Interviewer: The target is a DUF3343 domain-containing protein from Clostridia, possibly just one domain of it.

Target: MSIRYNLYITFPSIHDVLAMEKALKSVRDTSIRFEIVPTPQSLTKSCSSCIKTDEQNKGAILEIARKTHIPVTGVYLMEDKFS

Starting nanobody, numbered sequentially along the chain: EVQLQASGGGLVQAGGSLRLSCAASGRTSSINGMAWFRQAPGKEREFVTAIILKDGVKSYTDSVKGRFTISRDNAKNTVYLEMNSLKPEDTAVYYCATLNPKGGIISLNDKDYAYWGQGTQVTVSS

The two are predicted to dock like this:
């Protein structure tokens, strides 16, 4: 694992980011690890914060967003040294 | 500007295999990656897979993992999509597209892609 790619999920507003954080924390399974981070500059036209997580969590996170009606503007797999 | 030519589609029975090609021409030095999207009748265009050309990093949508393989031939500016264990649900027009962002990024949103091929029809009969 010499080069790390992470999943970045972007949202229309900070309200949506915080709603997603709340939804992810209310899942009793703690296997989904995530952080709220500054949105990488290459991902323009998004809220200044986004969620960073492991790519393997993509399916679970998108399903939670769909069920809770949290809008997602983008999903990116991105190399850390470019952000 | 970049031109993309997708080919290799056809009619195949469920369980069968197809190999798609997407060849790039024009200003190919600006291409950082290539992706496949598909669109079934009456549905929105959806991400299938992509590859970053410089390092071969790949991503697949969940429904095709283990059945589809993307690969690259950088000398020919071409990517391939090997599709195995095809299902009727895989029936769609398959489009290739270039990644527009800086290298090291794969996007699942078709609006992030600048150049598109015309598509190739894949039909899987049951």
């Amino acid at each position: 694992m010499s080069i790390r790619y992470n999943l970045y999920i972007t949202f229309p507003s900070i309200h949506d980011v915080l709603a997603m954080e709340k939804a992810l924390k209310s899942v009793r399974d703690t296997s989904i690890r995530f952080e709220i981070v500054p949105t990488p500059q290459s991902l323009t036209k998004s809220c200044s914060s986004c969620i960073k997580t492991d790519e393997q969590n993509k399916g679970a996170i998108l399903e939670i967003a769909r069920k809770t009606h949290i809008p997602v503007t983008g999903v990116y797999l991105m190399e850390d040294k470019f952000s | 500007e970049v031109q993309l030519q997708a080919s290799g589609g056809g009619l195949v029975q469920a369980g069968g295999s197809l190999r798609l090609s997407c060849a790039a021409s024009g200003r190919t030095s600006s291409i950082n990656g290539m992706a496949w999207f598909r669109q079934a009748p009456g549905k929105e265009r959806e991400f299938v897979t992509a590859i970053i050309l410089k390092d071969g990093v790949k991503s697949y949508t969940d429904s095709v993992k283990g059945r589809f393989t993307i690969s690259r031939d950088n000398a020919k500016n071409t990517v391939y999509l090997e599709m195995n264990s095809l299902k009727p649900e895989d029936t769609a027009v398959y489009y290739c597209a270039t990644l527009n962002p800086k290298g090291g990024i794969i996007s699942l949103n078709d609006k992030d892609y600048a150049y598109w091929g015309q598509g190739t029809q894949v039909t899987v009969s049951s």

All structures and binding outcomes here are predicted, not measured.

In the binder's CDR3, D112 hydrogen-bonds to target Y76. Would D112V hurt the binder's grip?

Designer: Yes, predicted binding weakens sharply, and no reliable complex emerges. Valine's side chain cannot accept a hydrogen bond, so the link to that tyrosine probably matters a great deal.

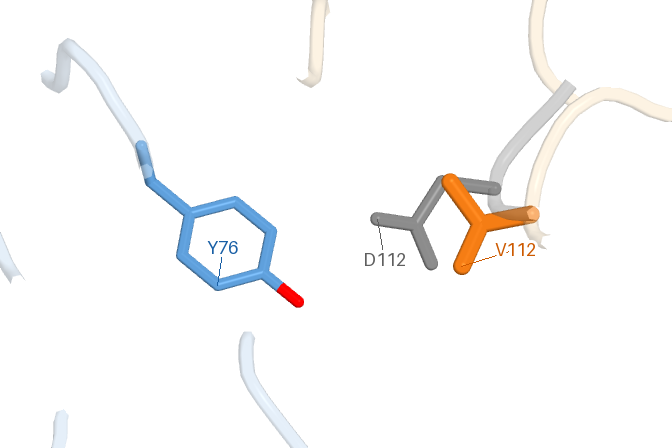
D112V overlaid on the earlier pose beside Y76, with the old side chain gray, the new one orange and target residues blue. In every panel, a dashed line is a polar contact in that particular model; the description keeps to bonds found in a majority of the models.

Interviewer: Take V57I+I106Y+S107W. In CDR2, V57 rests on target Y5. In CDR3, I106 lies against target L77 and pairs with its backbone, while S107 touches target Y76. Does this leave binding intact?

Designer: No, modelled binding is badly impaired, with no dependable pose. Two large aromatics may crowd the backbone pairing, though no single mutation can be blamed.

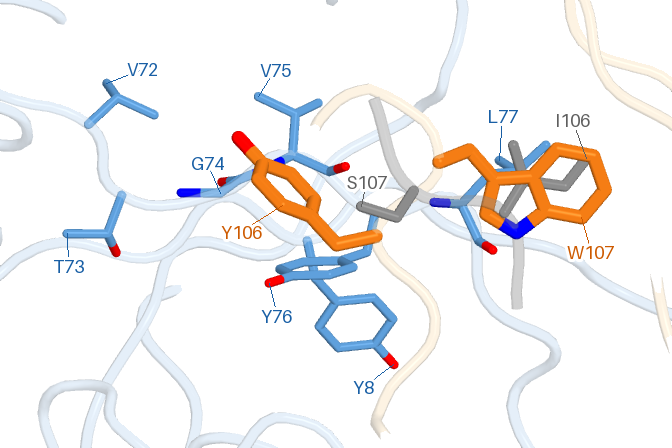
I106Y and S107W overlaid on the earlier pose, near target V75, Y76 and L77.

Interviewer: D55 in CDR2 hydrogen-bonds to target Y5, G104 in CDR3 pairs backbones with target E79, and D112 bonds to target Y76. D55I+G104L+D112M: keep or toss?

Designer: Toss; predicted binding is far worse and the placement uncertain. Both aspartates lose their ability to bond to tyrosine, and the loss at 112 might be enough by itself.

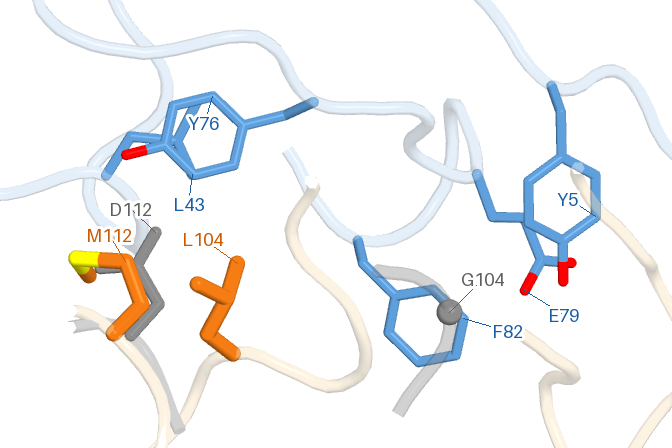
G104L and D112M overlaid on the earlier pose, with target Y5, Y76 and E79.

Interviewer: Within CDR3, I105 leans on target Y76 and M78, S107 meets Y76, and N109 grazes target T73. Is binding preserved, improved or reduced following I105M+S107L+N109D?

Designer: Greatly reduced in the prediction, which finds no convincing arrangement. Leucine may be too bulky at 107, or a charge unwelcome at 109, but this variant cannot separate the causes.

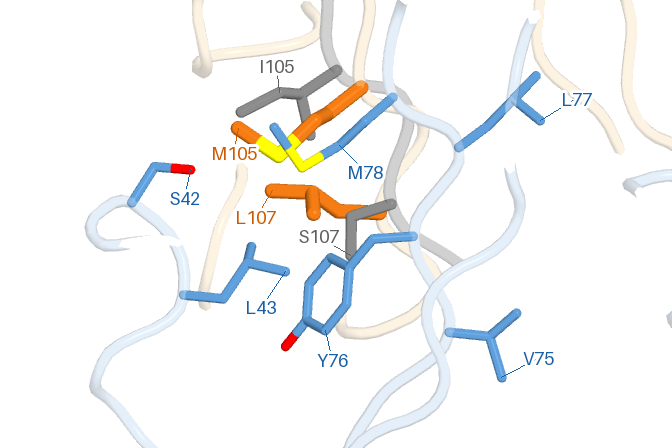
I105M and S107L, with target L43, Y76 and M78.

Interviewer: CDR3's L108 touches target V75 and pairs with its backbone. Would L108Y loosen the hold?

Designer: No, it is predicted to improve it, and this becomes the working design. Tyrosine retains the backbone pairing, spreads over target K58, V75, Y76 and L77, and hydrogen-bonds to target E55. Reaching from strand to helix probably outweighs the loss of a backbone hydrogen bond between framework Y60 and target K58.

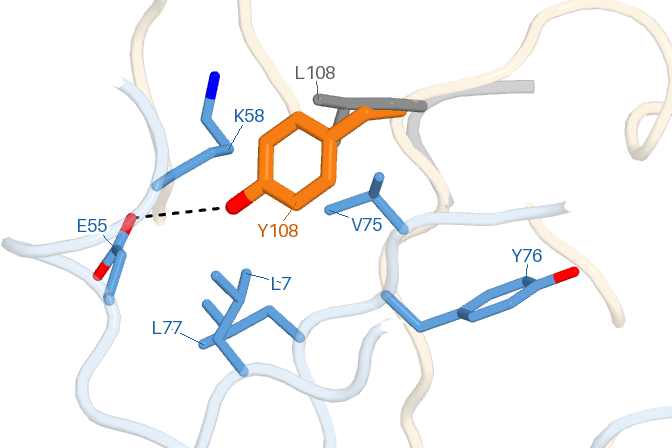
L108Y among target E55, K58, V75, Y76 and L77.

Interviewer: D55 now both bonds to and rests against target Y5, G104 only brushes the area around target E79, and D112 still bonds to target Y76. Does D55V+G104T+D112Y leave binding intact?

Designer: No, computed binding falls steeply, without a trustworthy pose. Both aspartates are gone again, so their loss is a plausible cause, though threonine might also strain the loop.

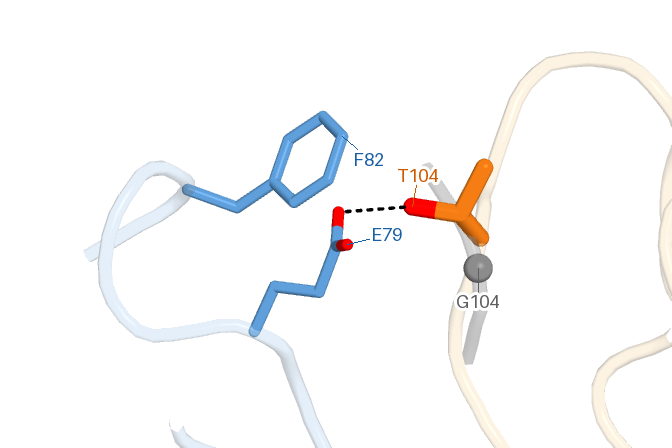
G104T near target E79 and F82.

Interviewer: I105 sits against target Y76 and M78. I105M alone: keep or toss?

Designer: Either. Predicted binding is about the same, so isoleucine stays. Methionine holds on to M78 and trades Y76 for target L43, apparently an even exchange. That shifts suspicion for the earlier I105M+S107L+N109D result toward its other mutations.

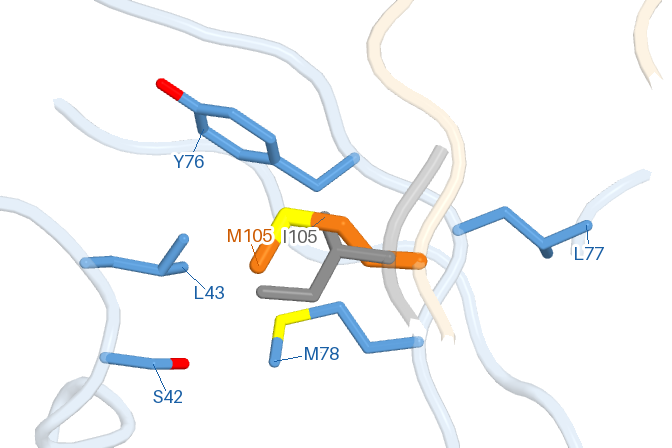
I105M with target L43, Y76 and M78.

Interviewer: I106 meets target L77 through both backbone and side chain. Is binding preserved, improved or reduced following I106F?

Designer: Heavily reduced in the model, with no settled complex. Phenylalanine is hydrophobic too, so shape seems to matter here: a rigid ring may not fit where isoleucine does while the backbones stay paired.

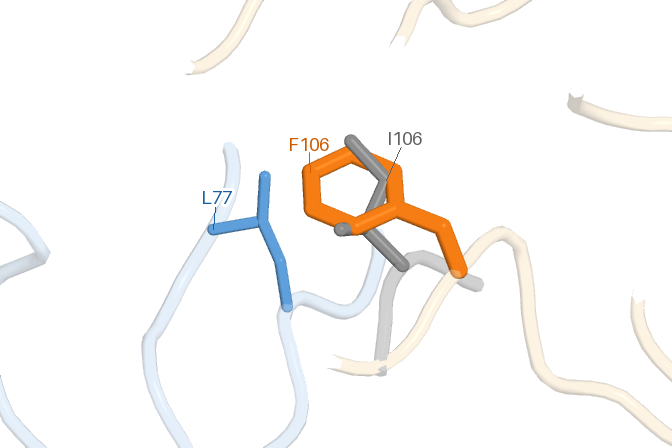
I106F beside target L77.

Interviewer: Consider D55Q+G104A+I106T, changing the contact with target Y5, the light touch near target E79 and the partner of target L77. Would it hurt the grip?

Designer: Yes, expected binding is much weaker, and the binder has no clear position. Threonine branches like isoleucine but is smaller and polar, perhaps a poor match for leucine. The other mutations could contribute too.

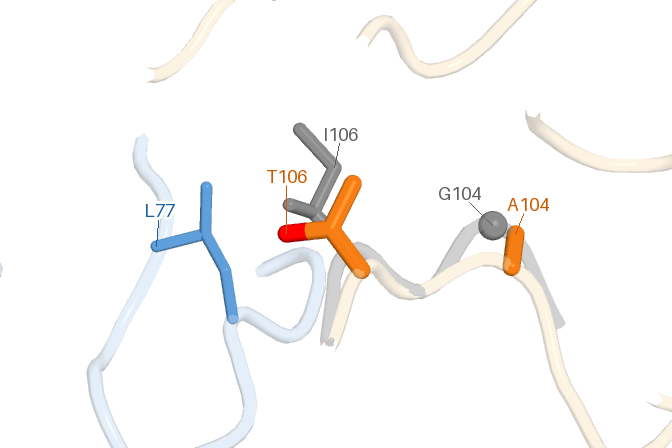
G104A and I106T, with target L77.

Interviewer: Back to I105, against target Y76 and M78. Does I105V leave binding intact?

Designer: Yes, essentially untouched in the prediction, and the working design stands. Valine reaches both residues despite being shorter. This spot seems to accept hydrophobic side chains of several shapes.

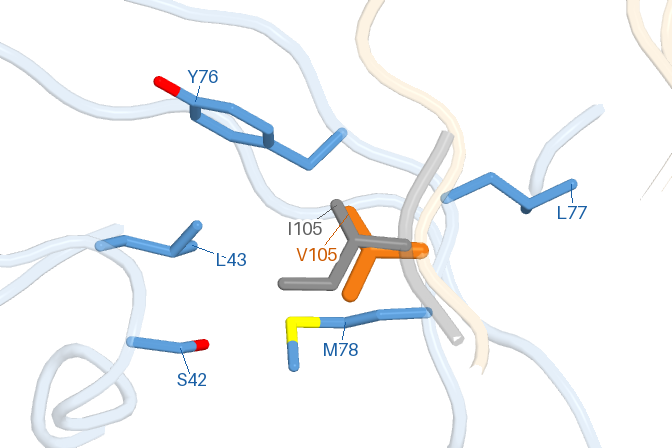
I105V with target Y76 and M78.

Interviewer: N109 makes only glancing contact with target T73. N109F: keep or toss?

Designer: Keep; predicted binding improves, and F109 joins Y108 in the working design. The ring lies across target V72, T73, G74 and V75, probably covering surface that asparagine leaves exposed, helped by G74 having no side chain. Nearby, binder K111 gains a hydrogen bond to T73's backbone, and D112 settles against target Y76.

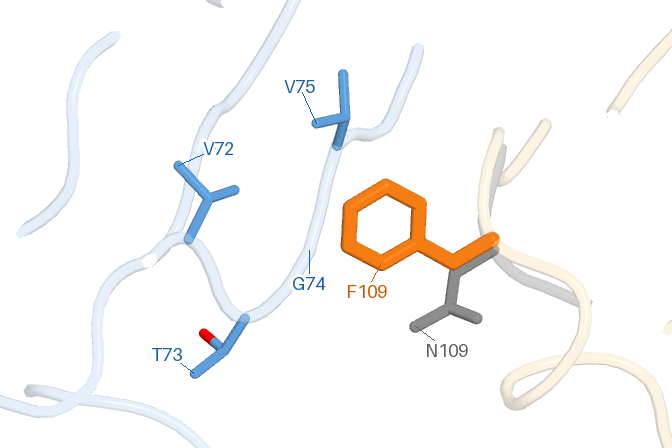
N109F with target V72, T73, G74 and V75.

Interviewer: CDR2's I52 and V57 both touch target Y5, and I106 pairs with target L77. Is binding preserved, improved or reduced following I52W+V57E+I106M?

Designer: Strongly reduced, by prediction, with no credible docking. Extra bulk and a charge could spoil the hydrophobic cradle for Y5, while methionine lacks isoleucine's branched shape. Any of these might be responsible.

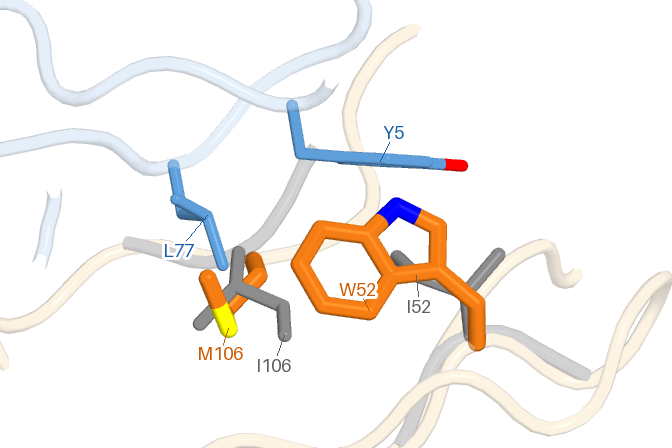
I106M and I52W overlaid on the earlier pose, with target L77 and Y5.

Interviewer: I106 contacts target L77. Y108 covers target L7, K58 and V75 through L77, and bonds to target E55. D112 bonds to and touches target Y76. Would I106V+Y108F+D112V weaken the hold?

Designer: Yes, severely in the model, which cannot place the binder reliably. Phenylalanine lacks the hydroxyl for E55, and valine trims 106. But D112V is already very damaging alone in the starting design, so we learn little about the other two.

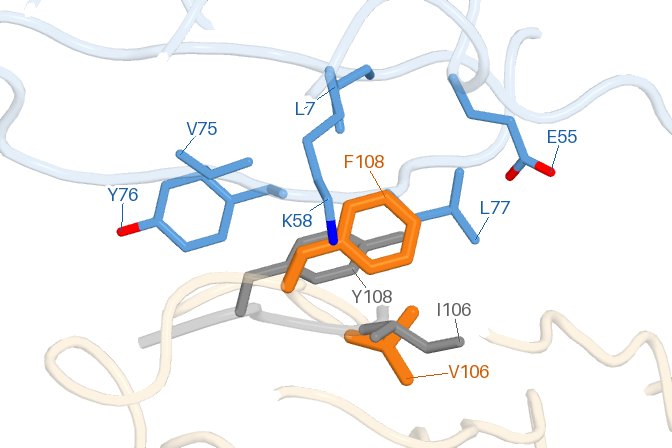
Y108F and I106V, with target E55, K58, V75 and L77.

Interviewer: G103 in CDR3 has no consistent contact with the target. Does G103D leave binding intact?

Designer: Yes, computed binding hardly moves, so glycine remains. Aspartate just skims target S42, suggesting a peripheral position where a charge neither helps nor costs much.

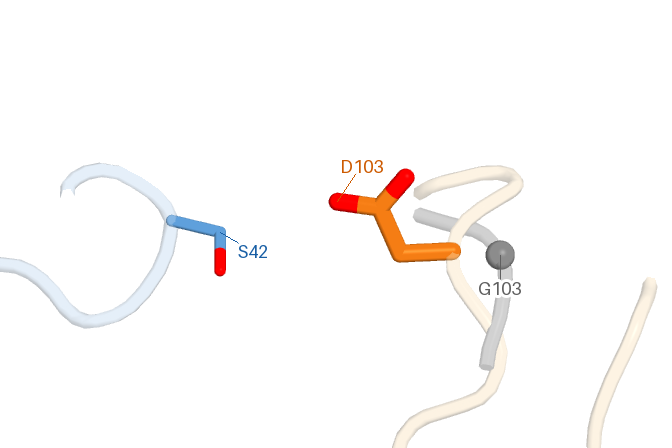
G103D near target S42.

Interviewer: I52 rests on target Y5, CDR3's P101 has no lasting target contact, and G104 is again paired with the backbone of target E79. I52V+P101T+G104N: keep or toss?

Designer: Keep; modelled binding improves, and all three enter the working design. V52 still meets Y5, and T101 brushes target S42. N104 preserves the backbone pairing, adds a hydrogen bond to E79, and nestles against E79 and Y5. Meanwhile binder K54 loses its salt bridge to E79, and binder D55 sits close to that like charge. Asparagine's contacts may outweigh those costs, but no variant isolates it.

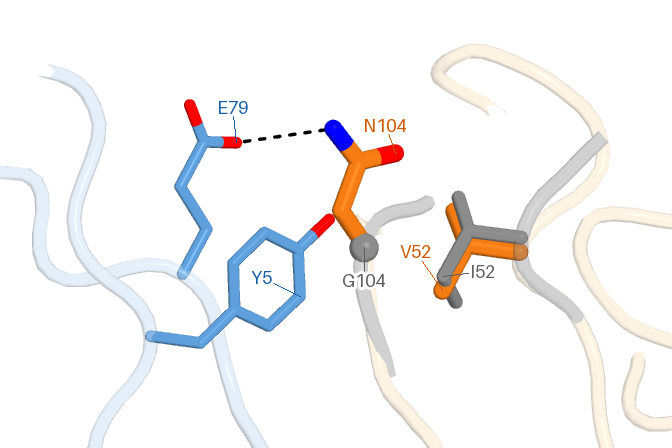
G104N and I52V, with target Y5 and E79.

Interviewer: CDR3's N100 makes no regular target contact, I105 touches target Y76 and M78, and S107 touches Y76. Is binding preserved, improved or reduced following N100D+I105M+S107A?

Designer: Preserved in the prediction, so none is carried forward. D100 stays clear of the target, M105 reaches target L43 and M78, and A107 still meets Y76. Small size may matter more at 107 than serine's hydroxyl.

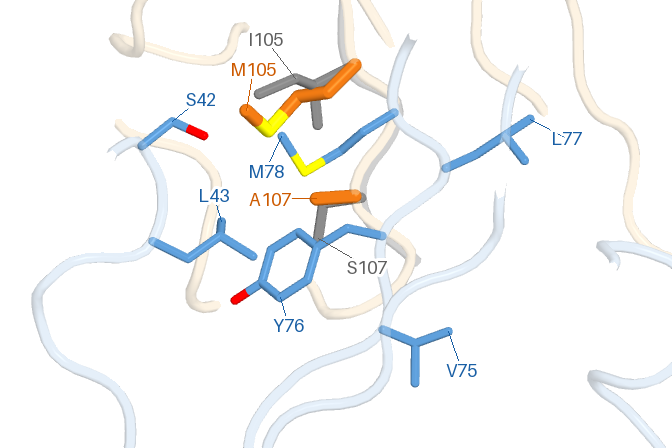
I105M and S107A, with target L43, Y76 and M78.

Interviewer: In this working design, I105 still lies against target Y76 and M78. Would I105M by itself hurt the grip?

Designer: No, predicted binding holds steady, and isoleucine stays. Methionine again swaps Y76 for target L43 while keeping M78, so the exchange seems even in this setting too.

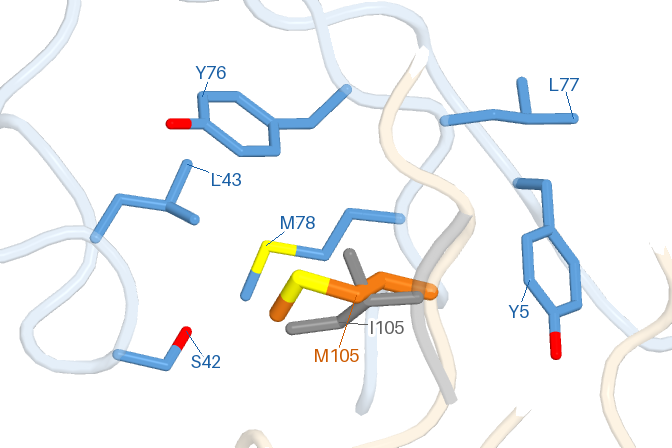
I105M among target L43, Y76 and M78.

Interviewer: Which design comes out best overall?

Designer: The one carrying I52V+P101T+G104N+L108Y+N109F. Its predicted binding is far better than the starting design's, and its interface is modelled with confidence.

Final sequence: EVQLQASGGGLVQAGGSLRLSCAASGRTSSINGMAWFRQAPGKEREFVTAIVLKDGVKSYTDSVKGRFTISRDNAKNTVYLEMNSLKPEDTAVYYCATLNTKGNIISYFDKDYAYWGQGTQVTVSS

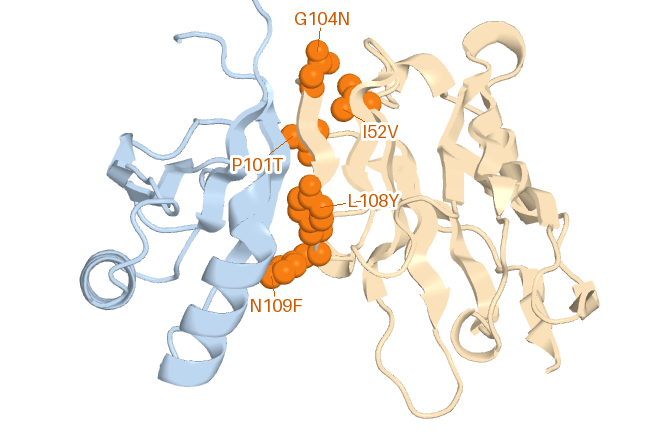
The whole final complex, target pale blue and binder pale orange, with side chains that differ from the start as orange spheres.

Interviewer: What does this target want from a binder?

Designer: The predictions favor a CDR3 running along the target's strand, with binder 104, 106 and 108 pairing backbones with target E79, L77 and V75. They favor aromatics at one end: Y108 reaching toward the helix at target K58, and F109 covering target V72 through V75. In the final model, the hydrogen bond to target E55 comes from binder S59, so Y108's hydroxyl may not be essential.

They also favor keeping D112 for target Y76 and isoleucine at 106 for target L77. Position 105 tolerates isoleucine, valine or methionine, and 107 seems best kept small. Asparagine suits 104 beside target E79, though it appears only with other mutations. Around target Y5, they favor modest hydrophobic residues at 52 and 57, with D55 supplying a hydrogen bond.

The clearest things to avoid are valine at 112 and phenylalanine at 106, and every variant replacing either residue is predicted to bind far worse. Replacing D55, adding bulk at 52 or 107, and putting a negative charge at 57 or 109 also look risky, but that evidence comes only from combined mutations.